# Mutating a minibinder against a YhcH/YjgK/YiaL family protein

Our target is a YhcH/YjgK/YiaL family protein from Pleomorphomonas.

Target sequence: MFSGHLDNLDRDAAALPADILQCLRFLRQIDRGAVAGRIEIDGENAYGLVQEYLSAPREACKAEVHRLFADIQFMVSGEETIGYAPLPAGALPDEAHFEERDVGYFRSVDGESFIHLRPDAYAVFYPSDIHRPRCQAGNAPEAVRKIVIKVRV

Starting binder: MDIPVELAYDYSDEKLIEVAKKYAKTFSKFTDDDIFIVHFYKDGKLIMDVFLRKNRKTGEMELQEVIKH

Co-folded model of the target and the binder:
Amino acid sequence: MFSGHLDNLDRDAAALPADILQCLRFLRQIDRGAVAGRIEIDGENAYGLVQEYLSAPREACKAEVHRLFADIQFMVSGEETIGYAPLPAGALPDEAHFEERDVGYFRSVDGESFIHLRPDAYAVFYPSDIHRPRCQAGNAPEAVRKIVIKVRV
Amino acid sequence: MDIPVELAYDYSDEKLIEVAKKYAKTFSKFTDDDIFIVHFYKDGKLIMDVFLRKNRKTGEMELQEVIKH
């Protein structure tokens, strides 16, 4: 897991894998007028999801893992928190859909920490990282525009 | 370069053309291509192609053609 801000990207570049860094440089160039949907970025290696939704209470948000892709979660407007914990060796999700959707879900997560994702901030989640996205940052649901880049590992 | 985009909502033609220019400009910074085609899909169906050419002197995206389907 890596958490940062696009203003620090050149300073942080040495700590990031080359393919992740390239996608973050792409994000730095993208206009905020993006439409919601899916955009193909680099053939089978990377695609983007431009998402619009209301954040929700943490108990209504699912913790998840992916096997084929790393997530770059980048905040365009609004705020959310994202739960994080390391995936223990040999741990299996409670609900698995890896063949269909590249996702597994966990009902409970021990030692979960929360990352506050504000505009121009990002977080990188690898297959070894459990993450709980879409959690409200405050006391009420908030409108969010977020870009998720899926980068094949 | 072809830039496929699957839309989540219905958008005006004007908005889609605006977005296509912005996407092509972003992608143009990462390739040597001069011609960009943004393919907009809704519910898996192609609804619009926007053809753009990079002006190498200015770096701007010049609209060449819009095809609605």
């Amino acid at each position: 897991m890596f958490s940062g801000h696009l203003d620090n990207l050149d300073r942080d570049a040495a700590a990031l894998p080359a393919d992740i860094l390239q996608c973050l440089r792409f994000l730095r160039q993208i206009d905020r007028g993006a439409v919601a949907g899916r955009i193909e970025i680099d053939g089978e290696n990377a695609y983007g999801l431009v998402q619009e939704y209301l954040s929700a209470p943490r108990e209504a948000c699912k913790a998840e893992v992916h096997r084929l892709f790393a997530d770059i979660q980048f905040m365009v407007s609004g705020e959310e928190t994202i739960g994080y914990a390391p995936l223990p060796a040999g741990a299996l999700p409670d609900e698995a859909h890896f063949e269909e959707r590249d996702v597994g879900y966990f009902r409970s997560v021990d030692g979960e920490s929360f990352i506050h994702l504000r505009p121009d901030a990002y977080a990188v989640f690898y297959p070894s990282d459990i993450h709980r996205p879409r959690c409200q940052a405050g006391n009420a649901p908030e409108a969010v525009r977020k870009i998720v880049i899926k980068v094949r590992v | 370069m072809d830039i496929p985009v699957e839309l989540a909502y219905d958008y005006s033609d004007e908005k889609l053309i605006e977005v296509a220019k912005k996407y092509a400009k972003t992608f143009s910074k990462f390739t040597d291509d001069d011609i960009f085609i943004v393919h907009f899909y809704k519910d898996g169906k192609l609804i619009m192609d926007v053809f753009l050419r990079k002006n190498r002197k200015t770096g701007e995206m010049e609209l060449q053609e819009v095809i609605k389907h």

Every structure and every change in binding we discuss is a computational prediction, and none is an experimental observation.

## 1. p.Val19Ala

In the prediction, p.Val19Ala appears to improve binding to the target. Position 19 lies in the binder's first helix, where valine rests against the target's Val35. Alanine keeps that contact with just a methyl group, so the contacts alone don't explain the gain. Perhaps the smaller residue fits more comfortably, and alanine also generally suits a helix better than valine does. This variant becomes the template, our name for the best design so far, on which each trial is built and against which it is judged.

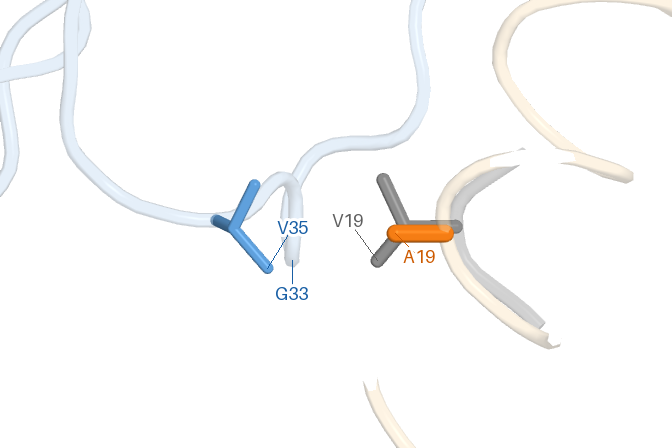
Here is p.Val19Ala beside the target's Gly33 and Val35, with the old side chain gray, the new one orange and target residues blue. Throughout, dashed lines are the polar contacts of just the one model drawn; some don't hold up in repeat predictions, and the text doesn't count them.

## 2. p.Val5Met + p.Tyr23Ala + p.Phe27Tyr

Predicted affinity following p.Val5Met + p.Tyr23Ala + p.Phe27Tyr, with the template as reference, decreases sharply. In the template, all three binder residues touch the target's Ile39: Val5 from the first strand, Tyr23 and Phe27 from the helix. Tyr23 also reaches the target's Ile30 and Ala34, and Phe27 its Phe26 and Ile41.

The variant has no reliable docked arrangement. Removing a ring and adding a hydroxyl may both upset this hydrophobic cluster, though we cannot single out a mutation. We keep the template.

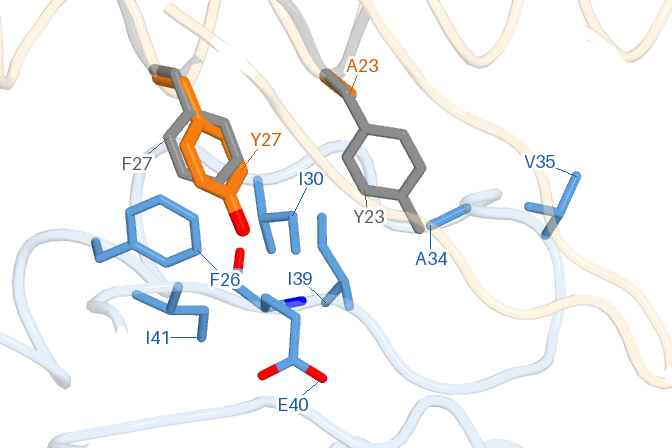
We see p.Phe27Tyr and p.Tyr23Ala overlaid on the template's pose, near the target's Phe26, Ile30, Ala34, Ile39 and Ile41.

## 3. p.Pro4Lys + p.Lys15Arg + p.Lys29Asn

For the p.Pro4Lys + p.Lys15Arg + p.Lys29Asn variant, computed affinity relative to the template rises. On the binder's strand, Lys4 keeps proline's backbone hydrogen bond and contact with the target's Glu40. In the helix, Arg15 touches the target's Val35 as lysine did, and adds a hydrogen bond to the backbone of its Gly33. Asn29 still hydrogen-bonds to the target's Gln29 but no longer lies against it.

Arginine's added bond could help, as could taking proline out of a strand. The credit belongs to the set, and all three mutations go forward.

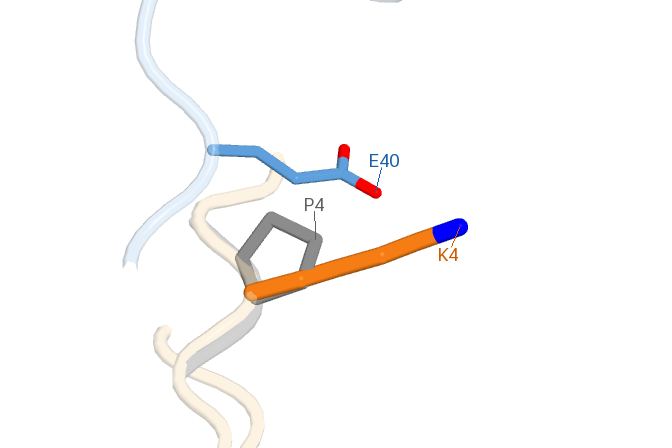
This is p.Pro4Lys next to the target's Glu40.

## 4. p.Arg53Glu

For p.Arg53Glu, the predicted call is no difference. Position 53 sits on the binder's third strand, and neither arginine nor glutamate makes a lasting contact with the target. That is probably why even a charge reversal passes unnoticed. The template keeps Arg53.

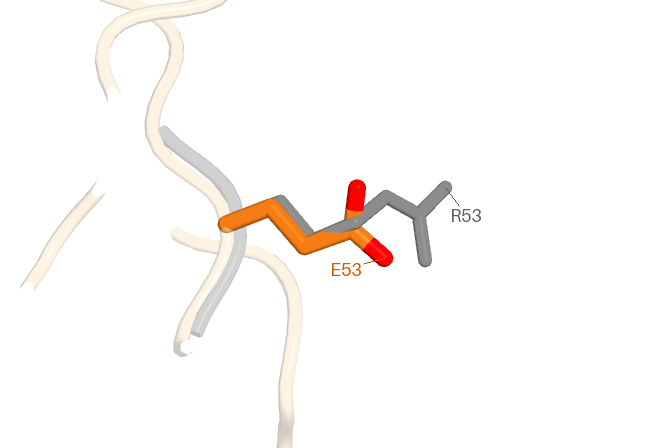
This view shows p.Arg53Glu, with no target residue near enough to draw.

## 5. p.Leu7Glu + p.Ala8Ser + p.Phe30Arg

The combination p.Leu7Glu + p.Ala8Ser + p.Phe30Arg appears to impair modelled binding severely. In the template, the strand's Leu7 leans on the target's Val35, and Ala8, in the following loop, touches the target's Ala36 and pairs with its backbone. The helix's Phe30 lies against the target's Phe26 and Gln29.

The variant cannot be placed with confidence. Putting charges into two separate hydrophobic contacts is a plausible cause, but their shares, and the serine's, are unknown. We carry none forward.

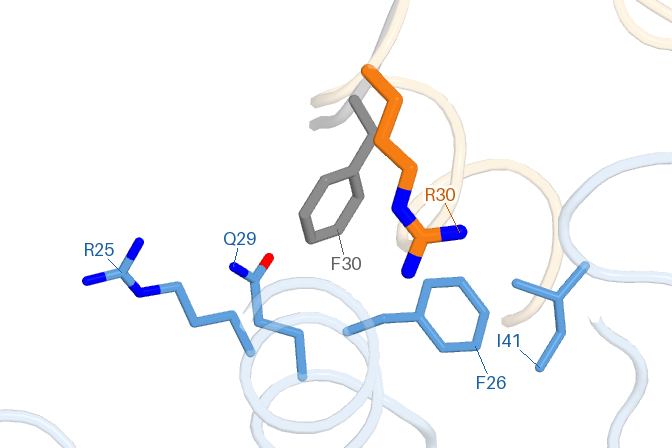
Here p.Phe30Arg is superimposed on the template's pose, with the target's Arg25, Phe26, Gln29 and Ile41.

## 6. p.Glu6Met + p.Leu7Val + p.Phe27His

After p.Glu6Met + p.Leu7Val + p.Phe27His, expected affinity decreases steeply from the template's, and the binder's position becomes uncertain. Binder Glu6 pairs with the target's Arg38 through the backbone, which methionine could in principle also do. Valine at binder position 7 has less reach toward the target's Val35. Histidine at 27 brings a polar ring to the target's Phe26, Ile39 and Ile41. Those two side chains are reasonable suspects, though neither is tested alone. The template stands.

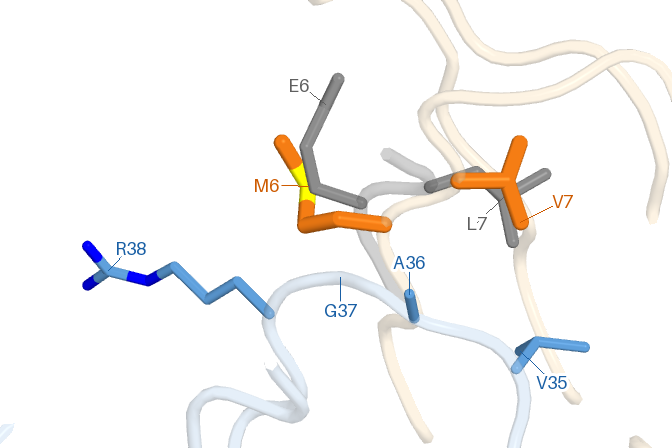
The mutations p.Glu6Met and p.Leu7Val are laid over the template's pose, alongside the target's Val35, Ala36, Gly37 and Arg38.

## 7. p.Phe30Leu

For the p.Phe30Leu variant, predicted affinity relative to the template falls. Binder Phe30 covers both Phe26 and Gln29 on the target's helix, whereas leucine reaches only Phe26. Elsewhere, binder Tyr23 loses touch with the target's Ile30. Being hydrophobic is apparently not enough here, and the ring's broad, flat shape may matter too. Phe30 stays.

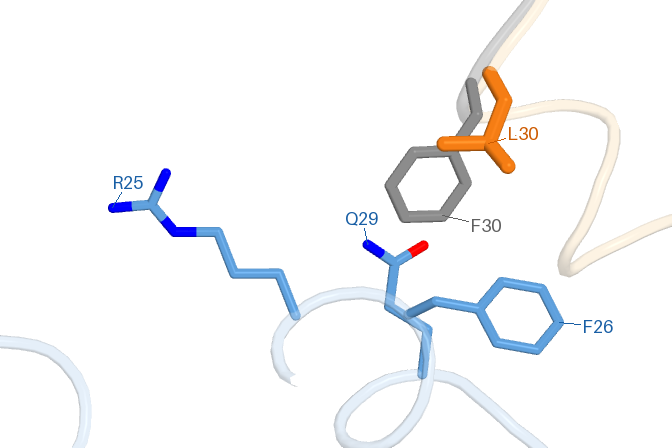
We see p.Phe30Leu facing the target's Arg25, Phe26 and Gln29.

## 8. p.Phe30Glu

The computed call on p.Phe30Glu is much worse. Glutamate makes a hydrogen bond to the target's Gln29 but gives up the ring's packing against that residue and the target's Phe26. Binder Ile3 also comes away from the target's Ile39. A polar bond seems a poor exchange for covering an aromatic surface, and we retain the template.

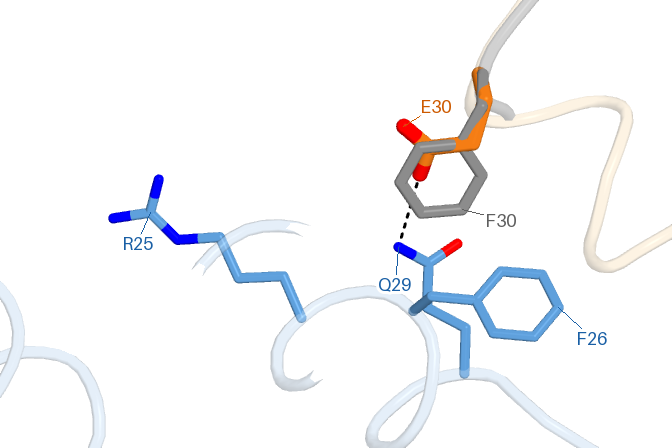
This is p.Phe30Glu with the target's Arg25, Phe26 and Gln29.

## 9. p.Ile35Glu

The mutation p.Ile35Glu appears to have no effect on predicted binding. This is the binder's residue 35, on its second strand, and it has no persistent target contact before or after. Like position 53, it probably lies too far from the interface to matter much for binding. We keep the isoleucine.

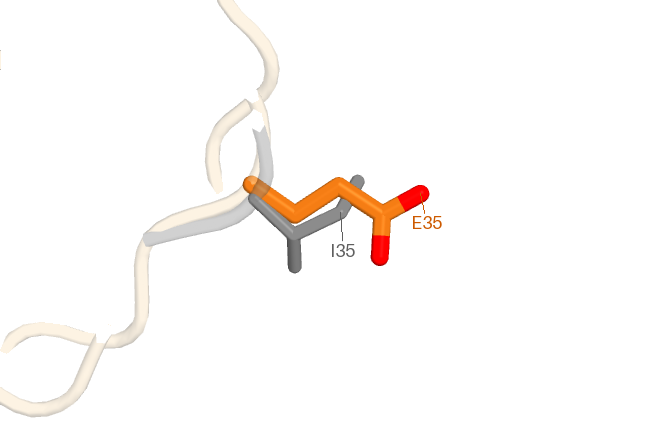
Here is p.Ile35Glu, which has no target residue close enough to show.

## 10. p.Val5Tyr + p.Tyr9Asn + p.Thr26Ile

Modelled affinity following p.Val5Tyr + p.Tyr9Asn + p.Thr26Ile decreases greatly against the template. Where binder Val5 touches only the target's Ile39, tyrosine spreads over its Val35, Gly37 and Arg38 as well, and hydrogen-bonds to the Val35 backbone. In the binder's loop, Tyr9 rests on the target's Ala36, while asparagine only grazes Ala36 and Glu52. In the helix, Ile26 keeps the target's Phe26 and Gln29 and adds Ile30, but lacks threonine's hydrogen bond to the Gln29 backbone.

Beyond those sites, binder Tyr23 loses the target's Ile30, binder Phe30 loses its Gln29, and binder Arg15 approaches the like-charged target Arg145. The new contacts may come at the expense of the overall fit. The template is unchanged.

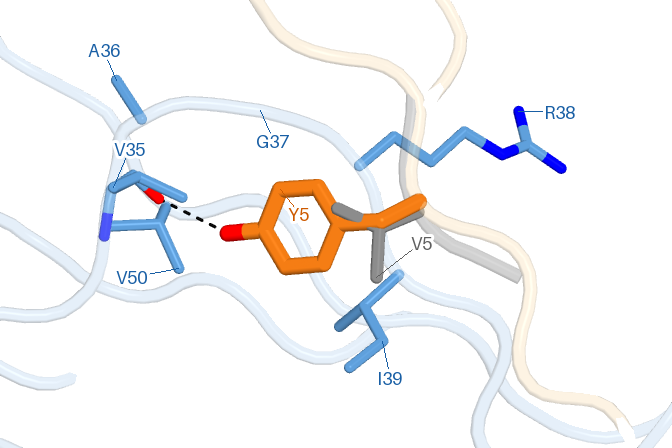
We see p.Val5Tyr among the target's Val35, Ala36, Gly37, Arg38, Ile39 and Val50.

## 11. p.Lys4Ile + p.Tyr11Phe + p.Thr26Val

For the p.Lys4Ile + p.Tyr11Phe + p.Thr26Val variant, expected affinity falls far below the template's. Binder Ile4 engages the target's Glu40 just as lysine does. The other mutations each remove a hydroxyl. Phe11, in the loop, still touches the target's Val35 but loses the hydrogen bond to its Ala36 backbone. Val26 still touches the target's Phe26 and Gln29 but loses the bond to the Gln29 backbone. Binder Tyr23 also lets go of the target's Ala34.

With the packing largely intact, the missing hydrogen bonds are the likeliest explanation, though we cannot separate them. We stay with the template.

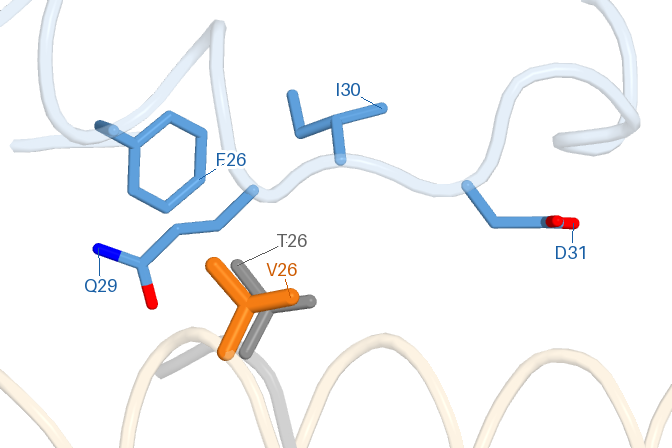
This view shows p.Thr26Val beside the target's Phe26, Gln29, Ile30 and Asp31.

## 12. p.Tyr23Leu

For p.Tyr23Leu, the predicted call is better. The binder's tyrosine touches the target's Ile30, Ala34 and Ile39, and leucine keeps only Ile39. Binder Ile3 also loses the target's Ile39. But look along the helix: binder Thr26 now reaches the target's Ile30, and binder Phe30 its Arg25.

A medium-sized hydrophobic residue may let the helix settle more snugly while still filling space that the alanine of trial 2 would leave empty. Leu23 joins the template.

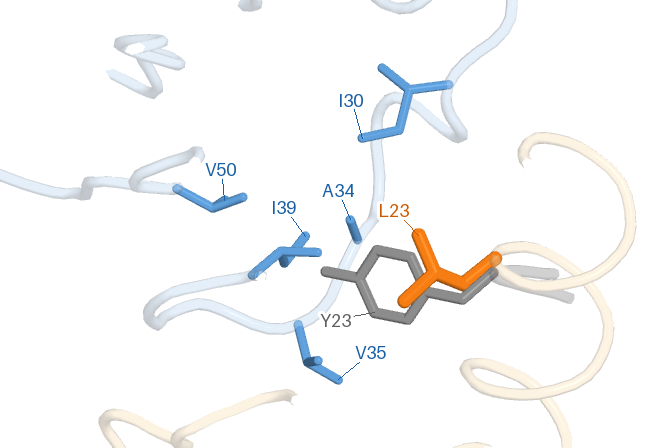
Here p.Tyr23Leu is drawn with the target's Ile30, Ala34, Val35, Ile39 and Val50.

## 13. p.Leu7Gln

The mutation p.Leu7Gln appears to impair computed binding drastically, leaving no dependable model of the complex. Glutamine is close to leucine in size, but it offers a polar amide where binder Leu7 meets the target's Val35. This time position 7 changes alone. Together with the glutamate and valine variants, the result suggests a need for both hydrophobicity and reach. We keep Leu7.

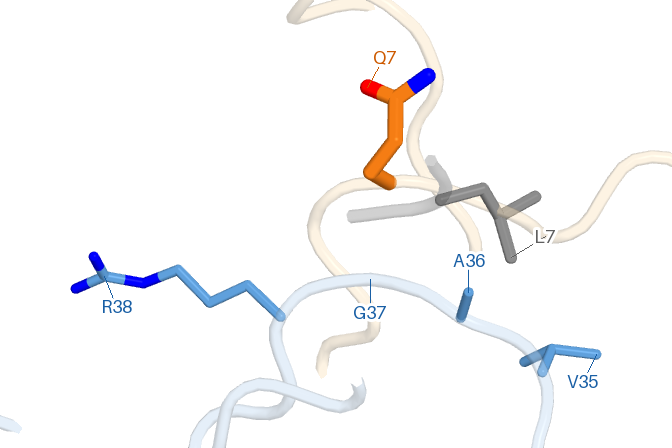
We see p.Leu7Gln placed on the template's pose, near the target's Val35, Ala36, Gly37 and Arg38.

## 14. p.Phe30Glu

Predicted affinity following p.Phe30Glu, now with the Leu23 template as reference, decreases sharply. In this template, binder Phe30 lies across the target's Gln22, Arg25, Phe26 and Gln29. You might expect glutamate to pair with that arginine, but no trustworthy pose emerges. As in trial 8, a small charged group seems unable to replace the ring's packing. Phe30 remains.

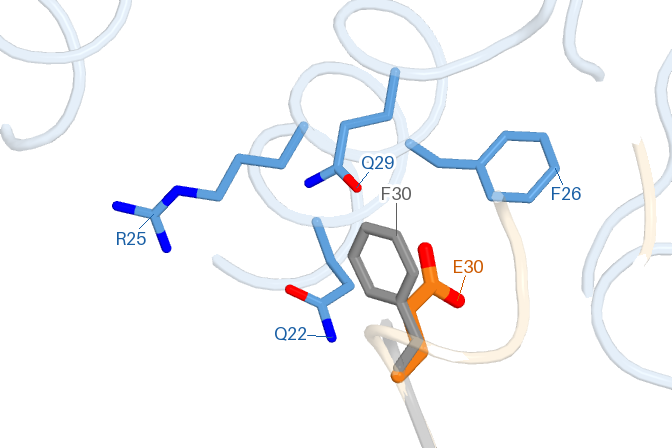
This is p.Phe30Glu overlaid on the template's pose, facing the target's Gln22, Arg25, Phe26 and Gln29.

## 15. p.Val5Leu + p.Phe27Leu + p.Phe30Trp

For the p.Val5Leu + p.Phe27Leu + p.Phe30Trp variant, modelled affinity relative to the template falls. Binder Leu5 keeps the target's Ile39 and adds its Val35. Trp30 still covers the target's Gln22, Arg25 and Phe26, and trades packing against Gln29 for a hydrogen bond. Leu27, however, holds only the target's Phe26, losing Ile39 and Ile41. Elsewhere, binder Tyr9 gains a hydrogen bond to the target's Glu52, and binder Thr26 loses its Ile30.

The reduced reach at position 27 may outweigh the additions, although no mutation is isolated. None is adopted.

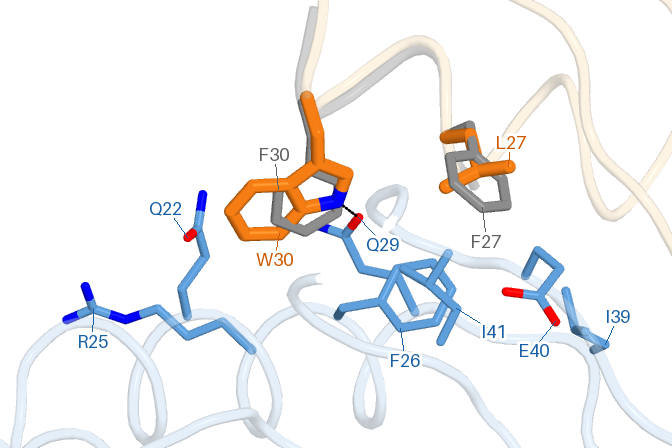
Here are p.Phe30Trp and p.Phe27Leu with the target's Gln22, Arg25, Phe26, Gln29, Ile39 and Ile41.

## 16. p.Phe30Tyr

The predicted call on p.Phe30Tyr is far worse, and the variant finds no convincing placement. Tyrosine only adds a hydroxyl to the binder ring that spans the target's Gln22, Arg25, Phe26 and Gln29. Perhaps there is no room for a polar group at the ring's tip, though the bulkier tryptophan does dock in trial 15. The contacts cannot settle this. We keep phenylalanine.

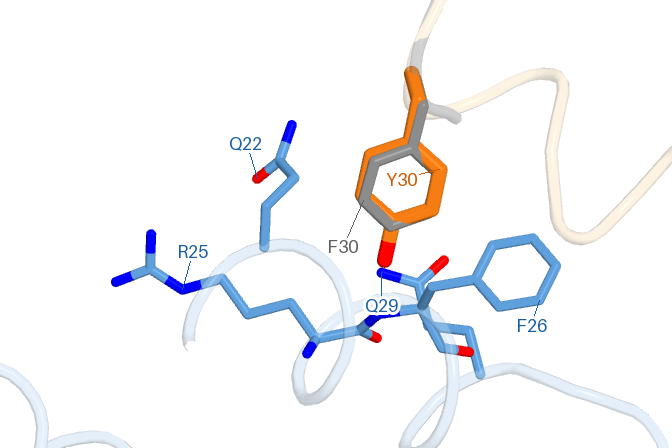
We see p.Phe30Tyr superimposed on the template's pose, beside the target's Gln22, Arg25, Phe26 and Gln29.

## 17. p.Lys4Met + p.Ala19Val + p.Leu23Ile

The combination p.Lys4Met + p.Ala19Val + p.Leu23Ile appears to impair predicted binding heavily, and its bound position is unresolved. Methionine could in principle keep binder Lys4's backbone pairing with the target's Glu40. Val19 reverses the favorable mutation facing the target's Val35, and Ile23 reshapes the side chain facing its Ile39. Both of these residues branch close to the backbone, which may crowd the binder's helix, but the individual effects are unknown. The template stands.

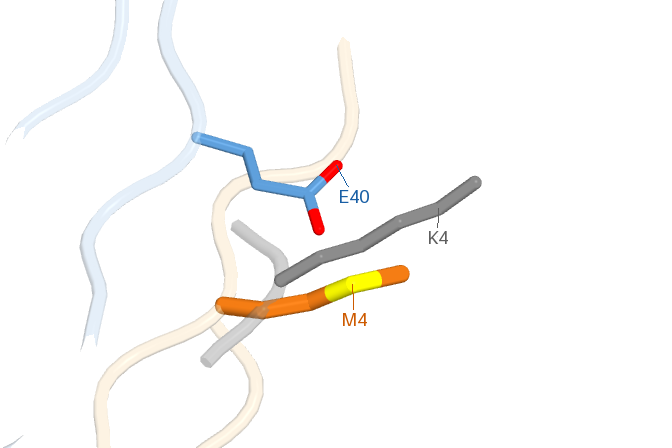
This view shows p.Lys4Met next to the target's Glu40.

## The best design and what the target wants

Our best design carries p.Pro4Lys + p.Lys15Arg + p.Val19Ala + p.Tyr23Leu + p.Lys29Asn. It is predicted to bind far better than the starting binder, with a confidently modelled interface.

Final binder: MDIKVELAYDYSDERLIEAAKKLAKTFSNFTDDDIFIVHFYKDGKLIMDVFLRKNRKTGEMELQEVIKH

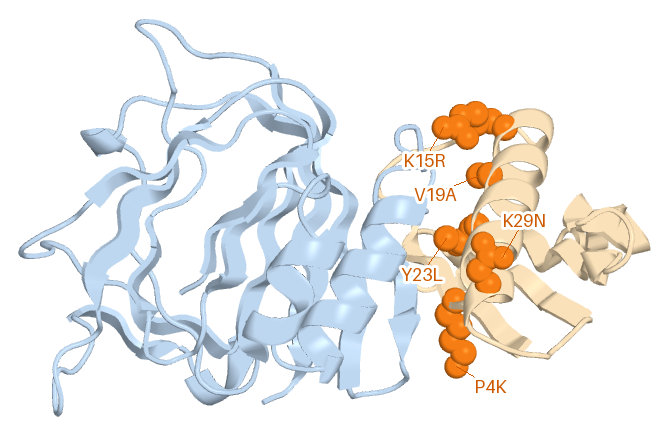
The whole final complex is shown with the target pale blue, the binder pale orange and the side chains that differ from the start as orange spheres.

So what do the predictions favor? First, a strand and loop whose backbone, at binder positions 4, 6 and 8, pairs with the target's Glu40, Arg38 and Ala36. Next, hydrophobic cover for the target's Val35 and Ile39, from binder Val5, Leu7 and Phe27, with a small alanine at 19 and a medium-sized leucine at 23. At binder position 30, they favor phenylalanine against the target's helix over every alternative tried.

Around that core, the favored design keeps hydrogen bonds from binder Tyr11, Arg15 and Thr26 to the target's backbone, and from Asn29 to its Gln29, though none is tested alone. The salt bridge from binder Lys22 to the target's Asp31 is also present but untested.

Binder positions 35 and 53 seem to offer little. The predictions argue against polar residues at 7 and 30 and, more tentatively, against replacing Phe27 or removing the hydroxyls at 11 and 26. They favor side chains that fit the space, even when a larger one would touch more of the target.